The chemical problem at this site is to cover nonpolar side chains on the target's helices while accommodating the charged groups around them. Burying leucine, valine or tyrosine is generally favorable, but taking water away from an aspartate or lysine carries a cost unless a polar partner replaces it. The target is a DUF4158 domain-containing protein from Chloroflexota, possibly a single domain of it, and the binder is a helical minibinder of 74 residues.

Target sequence: MSESAFSHEELLRDAKFKPEDIAEIHQRRRDNNRLGFAYQLAFVRLTNRLPAQQPLEILDELLTYVAVQLDIPGPAIAEYQQRRQTIVEHGGAVVDYLGLRSFGEGEIQADIYGRFREVP

Starting binder: MSAEETFLRYLKQFFSRGRKSLRELSAEVGEPFARLLIAFFLAYSDEFEQGSMSEEEMRRLARKGVRLYERWLQ

Predicted complex (target, then binder):
Amino acid sequence: MSESAFSHEELLRDAKFKPEDIAEIHQRRRDNNRLGFAYQLAFVRLTNRLPAQQPLEILDELLTYVAVQLDIPGPAIAEYQQRRQTIVEHGGAVVDYLGLRSFGEGEIQADIYGRFREVP
Amino acid sequence: MSAEETFLRYLKQFFSRGRKSLRELSAEVGEPFARLLIAFFLAYSDEFEQGSMSEEEMRRLARKGVRLYERWLQ
Repeated sequence: MSESAFSHEELLRDAKFKPEDIAEIHQRRRDNNRLGFAYQLAFVRLTNRLPAQQPLEILDELLTYVAVQLDIPGPAIAEYQQRRQTIVEHGGAVVDYLGLRSFGEGEIQADIYGRFREVP
Repeated sequence: MSAEETFLRYLKQFFSRGRKSLRELSAEVGEPFARLLIAFFLAYSDEFEQGSMSEEEMRRLARKGVRLYERWLQ
């Protein structure tokens, strides 16, 4: 039985999406892909690691909060779980996006982002 | 009592008294609905912190919550 992984303060600080996050999420067009990408984004912000990818590591509390913010039913994640290559690609895209935000108050550090492109 | 009236009642309680825990809510309404209620409150926390969400705004939020929950069940 897992314990609660996050306080409400942590969720509000790290997993509440800003408008620019919503824009990045919406570059995917289907609800399952939007939900899955956004979930991975929030997961990485909260934990500083990617979720396990195969199968995608699910924290129900986090998934529910992400789903509500996007107005997407959480069960759409089941369709996303079937998309093995997409999950991996989105993990890389999340890391790239967050690296841009970490440095994009000024610039991108190239050596940080090349590592995830080697795998796909 | 309809799902919308139930959702609205809990939103009003959250606004006036603060949130109940997941355990407390689950005992009252069942865990799936309780998780959704908490997630909604967190998603709209800024509006609640401003201290004056109107009755109409709360009703709109409750309707949004119920519509998402209905889609959740599909």

All structures and binding effects described here come from computation rather than measurement. Each trial makes its substitutions in the parent sequence, the best design up to that point, and is compared with it.

## Trial 1: Arg35Gln

The Arg35Gln variant underperforms the parent sequence in predicted binding. In binder helix 3, Arg35 only grazes the target's Asp60, Glu61 and Thr64, and glutamine no longer reaches Glu61. A positive charge near these acidic residues may help even without a salt bridge. Arg35 stays.

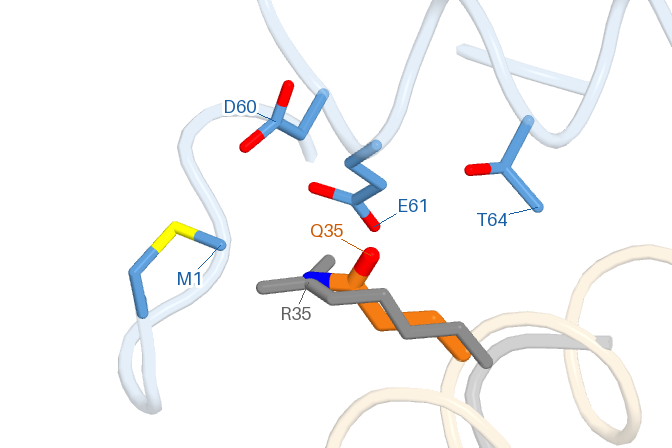
Arg35Gln near target Asp60, Glu61 and Thr64, with the old side chain gray, the new one orange and target residues blue. Only one of the repeated predictions is pictured each time, with dashes for its possible hydrogen bonds; some don't hold up in repeat predictions, and the text doesn't count them.

## Trial 2: Arg71Tyr

With Arg71Tyr in place, predicted binding falls. Arg71, in binder helix 4, forms a salt bridge and a backbone hydrogen bond with target Asp71 and rests against target Pro73. Tyrosine keeps only the proline contact. Binder Lys64 now meets Asp71, but binder Leu68 leaves target Asp71 and Ile72, and binder Ala43 loses its backbone hydrogen bond to target Lys16. The ring may fit poorly here, and it is not kept.

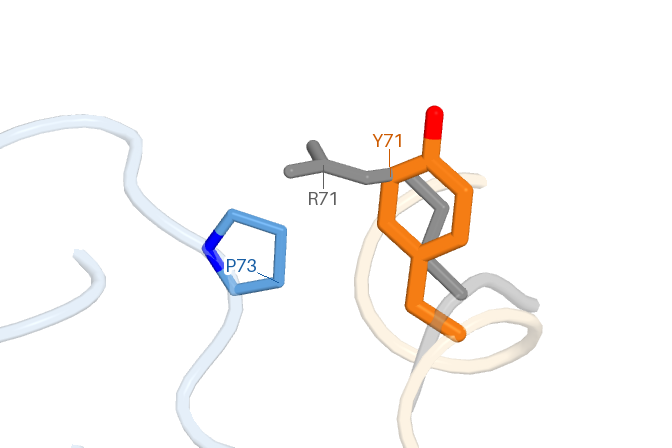
Arg71Tyr beside target Pro73, with the old binder laid onto the new pose.

## Trial 3: Arg19Asp, Ala43Asp, Arg71Leu

Predicted affinity for the Arg19Asp, Ala43Asp, Arg71Leu variant goes down sharply. No reliable pose emerges. In the parent sequence, these binder positions hydrogen-bond to target His8, Lys16 and Asp71, respectively. Added negative charge may suit this largely acidic site badly, but no single substitution can be blamed. All are discarded.

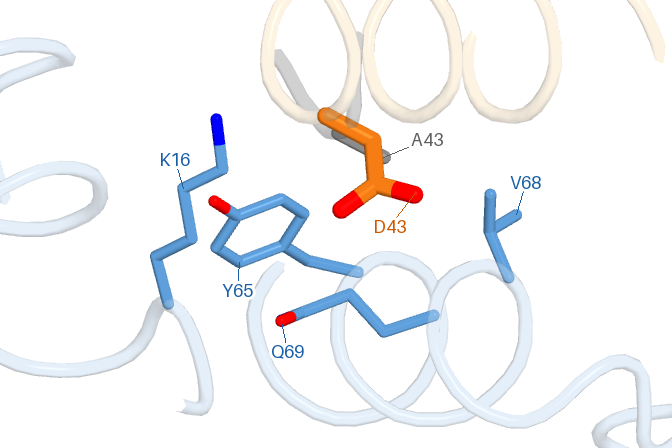
Ala43Asp laid onto the earlier design's pose, near target Lys16, Tyr65, Val68 and Gln69.

## Trial 4: Arg19His, Arg35Tyr, Ala43Glu

With Arg19His, Arg35Tyr and Ala43Glu introduced, predicted affinity falls steeply. The binder's placement becomes uncertain. It gives up the arginines facing target His8 and the Asp60/Glu61 pair, and again gains an acid at position 43. Charge is a plausible but unisolated cause, and the parent sequence stands.

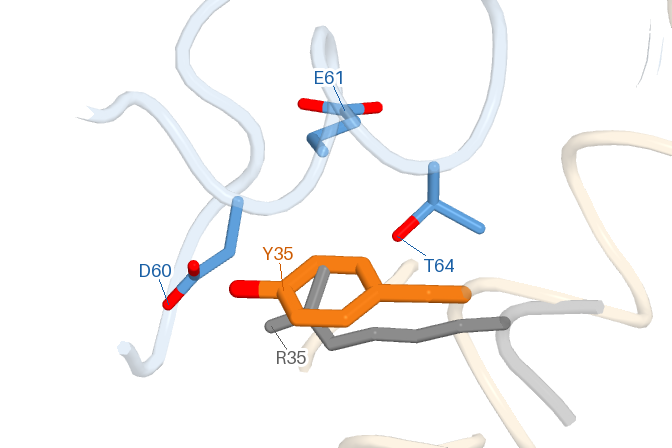
Arg35Tyr near target Asp60, Glu61 and Thr64.

## Trial 5: Ala39Phe, Phe40Met, Leu68Phe

The predicted outcome for Ala39Phe, Phe40Met and Leu68Phe together is a large loss. Binder Ala39, Phe40 and Leu68 all converge on target Val68 in the parent sequence, and the variant has no dependable pose. The new side chains remain hydrophobic, so their shape or bulk is the likelier problem. None is kept.

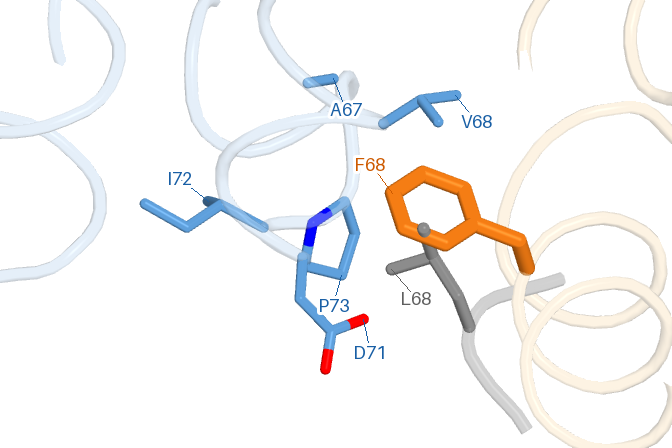
Leu68Phe among target Ala67, Val68, Asp71, Ile72 and Pro73.

## Trial 6: Leu68Pro

The Leu68Pro variant is predicted to underperform the parent sequence by a wide margin. Binder Leu68 lies against target Val68, Asp71, Ile72 and Pro73, whereas proline makes no lasting contact. Binder Arg71 also disengages, although binder Lys64 picks up a salt bridge to Asp71. Proline lacks a backbone NH and probably distorts helix 4. Leucine remains.

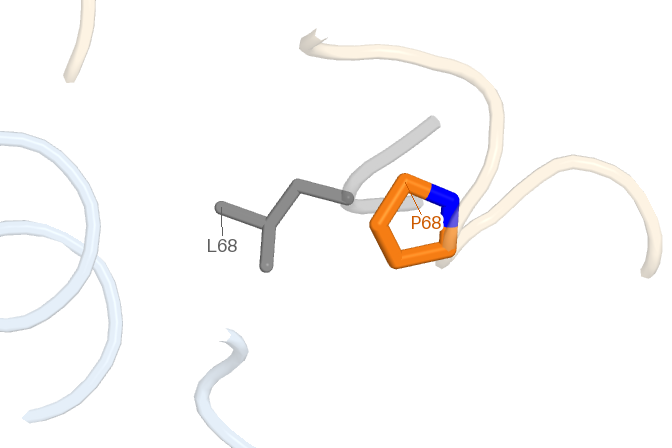
Leu68Pro, with the old binder laid onto the new pose and no target residue close enough to draw.

## Trial 7: Ala39Asn

With Ala39Asn in place, predicted binding falls heavily. The methyl group of binder Ala39 nestles among target Thr64, Tyr65 and Val68, and with asparagine no trustworthy complex is found. A larger, polar amide probably lacks both room and hydrogen-bond partners there. Alanine is retained.

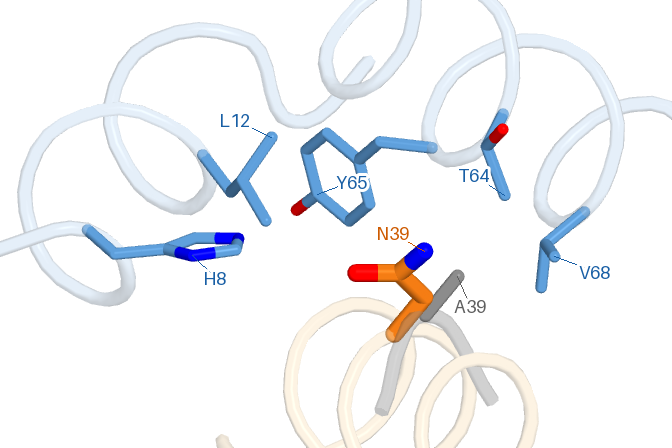
Ala39Asn among target His8, Leu12, Thr64, Tyr65 and Val68.

## Trial 8: Arg19Lys, Phe40His, Arg71Gln

Predicted affinity for the Arg19Lys, Phe40His, Arg71Gln variant goes far down. The new residues still touch target His8, Val68 and Pro73, respectively, but the hydrogen bonds to His8 and Asp71 and the Asp71 salt bridge disappear. Binder Leu68 loses target Asp71 and Ile72, while binder Leu36 settles onto target Thr64. A more polar ring against Val68 may contribute, though the effects cannot be separated. The set is dropped.

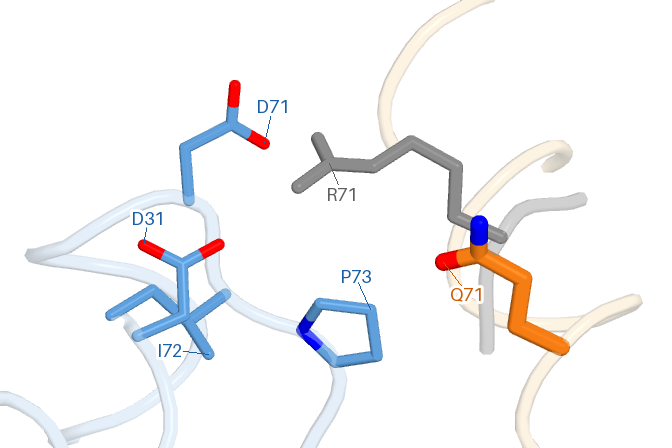
Arg71Gln near target Asp31, Asp71, Ile72 and Pro73.

## Trial 9: Leu36Ala

With Leu36Ala introduced, modelled affinity falls sharply. Binder Leu36 only brushes target Thr64 and Val68, yet shortening it leaves no credible pose. Such light contact does not explain the loss; the side chain may support the binder's own fold. Leu36 stays.

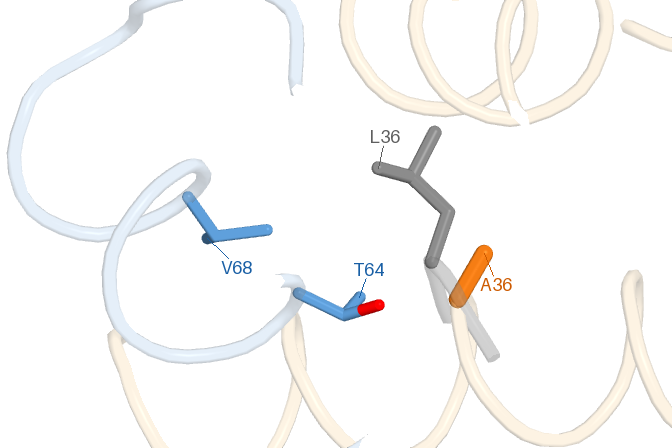
Leu36Ala near target Thr64 and Val68.

## Trial 10: Phe40Lys

The predicted binding outcome for Phe40Lys is a large loss. Phe40, in binder helix 3, covers target Val68, and the lysine variant cannot be placed with confidence. A flexible, charged chain is presumably a poor partner for valine's methyl groups. Phenylalanine is kept.

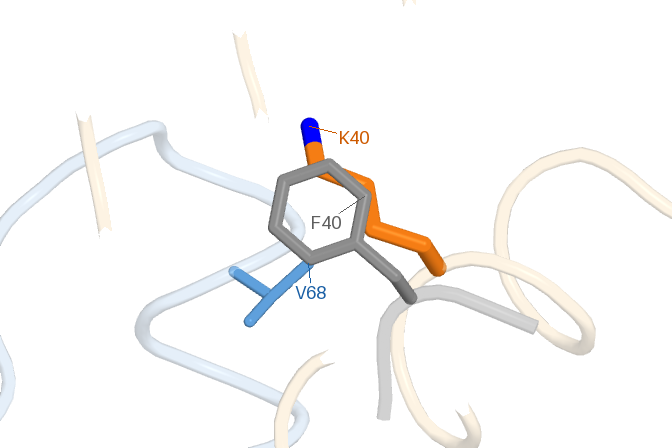
Phe40Lys beside target Val68.

## Trial 11: Trp72Ala

The Trp72Ala variant underperforms the parent sequence in modelled binding. Near the end of binder helix 4, Trp72 spreads over target Thr64, Ala67, Pro73, Gly74 and Pro75, while alanine reaches only Pro75. Binder Arg67 takes over the salt bridge to target Asp71 from Arg71, which apparently cannot make up for the lost surface. Trp72 remains.

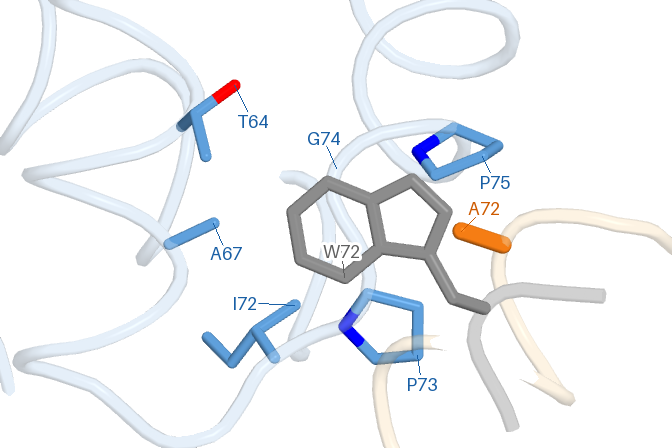
Trp72Ala near target Thr64, Ala67, Ile72, Pro73, Gly74 and Pro75.

## Trial 12: Arg71Ala

With Arg71Ala in place, predicted binding rises. Alanine keeps the contact with target Pro73 and gives up arginine's bonds to target Asp71. Binder Arg67 supplies the salt bridge instead, binder Lys64 meets Asp71, and binder Leu36 meets target Thr64. As with tyrosine, the Ala43 hydrogen bond and some Leu68 contacts are lost, but tyrosine brought no replacement salt bridge. A small side chain may let helix 4 settle more favorably. This variant becomes the parent sequence.

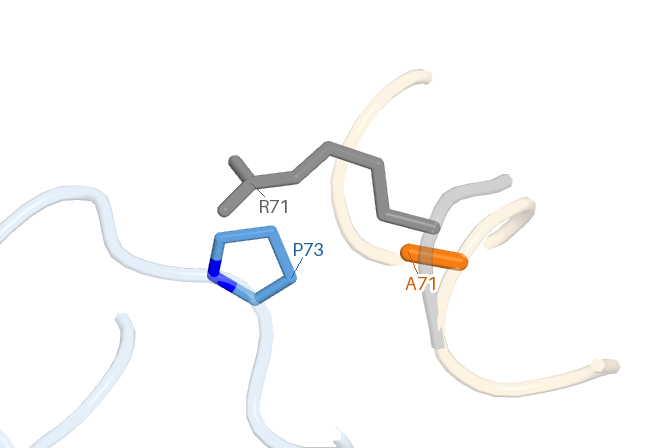
Arg71Ala beside target Pro73, with the old binder laid onto the new pose.

## Trial 13: Phe40Ile

Predicted affinity for the Phe40Ile variant goes down. Isoleucine still touches target Val68, and the binder even gains a salt bridge from Arg23 to target Glu3 and a hydrogen bond from Lys64 to the Val68 backbone. The contacts do not account for the decline; a flat ring may simply fit better than a branched chain. Phe40 stays.

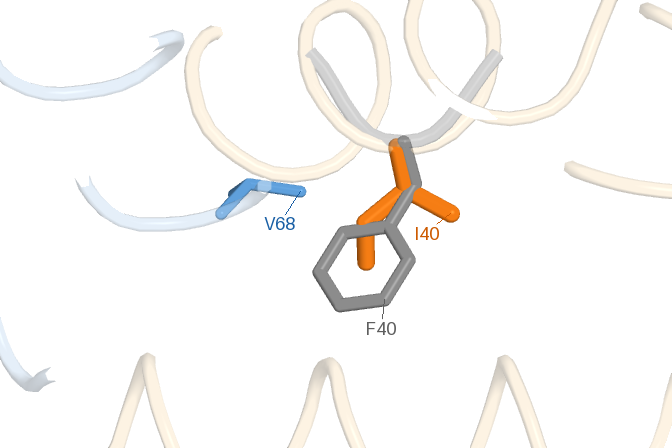
Phe40Ile beside target Val68.

## Trial 14: Leu68His

With Leu68His introduced, predicted affinity rises. In the current parent sequence, binder Leu68 touches target Val68 and Pro73. Histidine instead lies against target Asp71 and Ile72 and hydrogen-bonds to Asp71. Its ring probably suits this boundary between nonpolar and acidic surface because it can both pack and donate a hydrogen bond. His68 is carried forward.

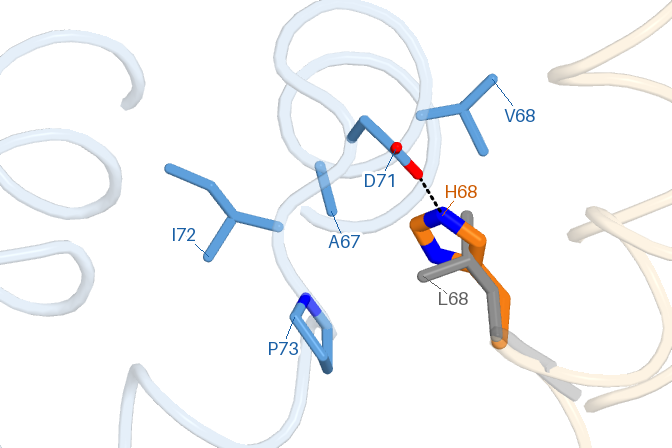
Leu68His among target Ala67, Val68, Asp71, Ile72 and Pro73.

## Trial 15: Lys64Arg

The predicted outcome for Lys64Arg, against the parent sequence, is a wash. In binder helix 4, arginine turns lysine's simple contact with target Asp71 into a salt bridge, while binder Ala71 loses target Pro73. The changes may cancel, or an exposed ion pair may add little. Lys64 is retained.

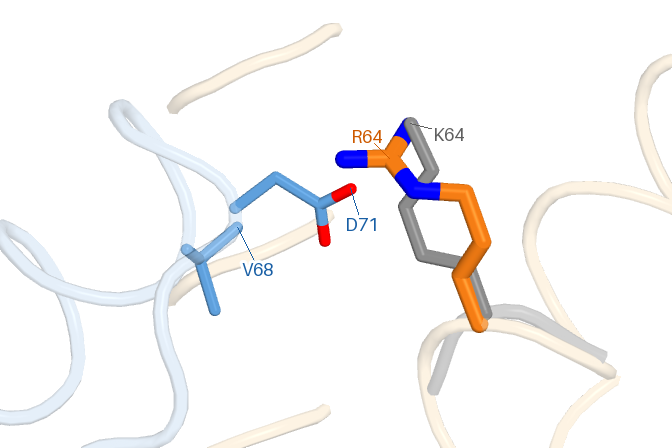
Lys64Arg near target Val68 and Asp71.

## Trial 16: Arg19Leu, Glu24Ala, Leu36His

The Arg19Leu, Glu24Ala, Leu36His variant is predicted to outperform the parent sequence. Leu19, in a binder loop, still lies against target His8, without arginine's hydrogen bond. Position 24, in binder helix 2, has no persistent target contact either way, and His36 touches target Thr64 as leucine did. Binder Arg35 loses Thr64, and binder Ala71 loses target Pro73. These contacts do not explain the gain, and no substitution can be credited alone. All three are carried forward.

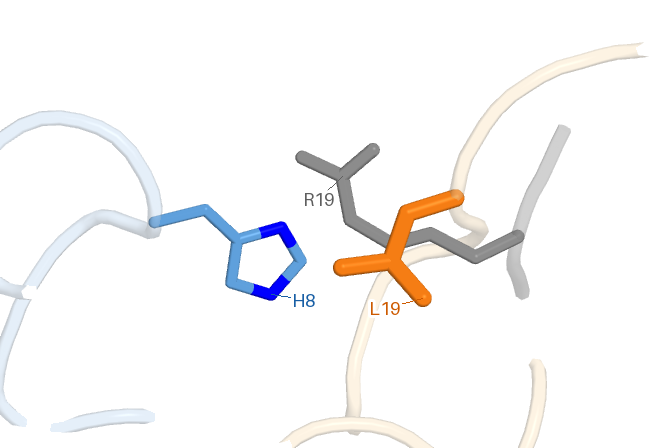
Arg19Leu beside target His8.

## Trial 17: Arg23Phe

With Arg23Phe in place, predicted binding falls. Arg23, in binder helix 2, holds the target's N-terminus through a salt bridge with Glu3 and a backbone-to-backbone hydrogen bond with Ser2. Phenylalanine makes no stable contact, probably because it offers the carboxylate no complementary charge. New contacts from binder Leu22 to target His8 and binder Arg35 to target Thr64 do not compensate. Arg23 stays.

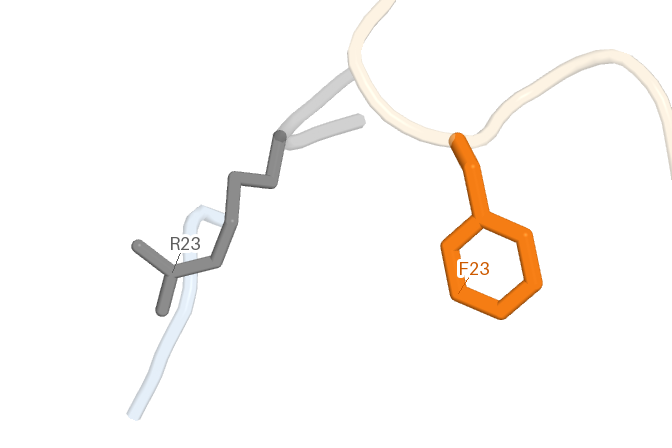
Arg23Phe, with the old binder laid onto the new pose and no target residue close enough to draw.

## What the target asks of a binder

The best design comes from trial 16 and carries Arg19Leu, Glu24Ala, Leu36His, Leu68His and Arg71Ala. It is predicted to bind far better than the starting binder, with a confidently modelled interface.

Final binder: MSAEETFLRYLKQFFSRGLKSLRALSAEVGEPFARHLIAFFLAYSDEFEQGSMSEEEMRRLARKGVRHYEAWLQ

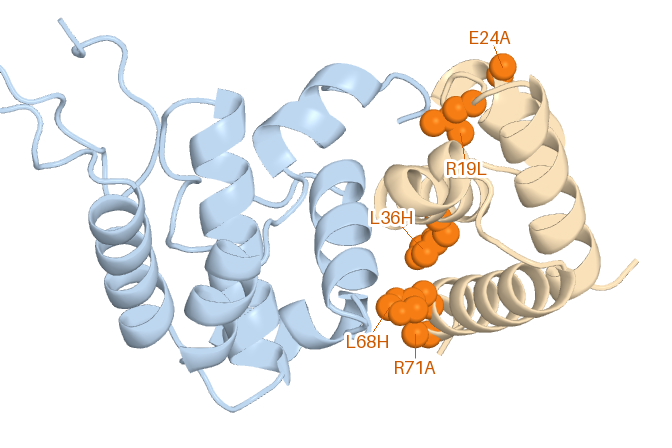
The final complex, with the target pale blue, the binder pale orange and the side chains that differ from the start as orange spheres.

The predictions favor a closely fitted nonpolar center on binder helix 3: a small Ala39 against target Thr64, Tyr65 and Val68, an aromatic Phe40 over Val68, and a side chain larger than alanine at position 36. Binder Leu42, never varied, covers target His8, Leu11, Leu12 and Tyr65. On helix 4, they favor His68 hydrogen-bonding to target Asp71, a small residue at position 71, and a broad Trp72 over target Leu63, Gly74 and Pro75.

At the rim, they favor binder Arg23 at target Glu3 and binder Arg35 near target Asp60 and Glu61. Lysine and arginine serve about equally at binder position 64, and leucine is accommodated at 19. Binder Ser45 and Asp46, also untested, pair with target Lys16.

The predictions argue against asparagine at binder position 39, lysine or isoleucine at 40, proline at 68, tyrosine at 71, trimming 36 or 72 to alanine, and removing the positive charge at 23 or 35. Acids at 43 are suspect, though they appear only in combinations. An added salt bridge does not by itself ensure better predicted binding.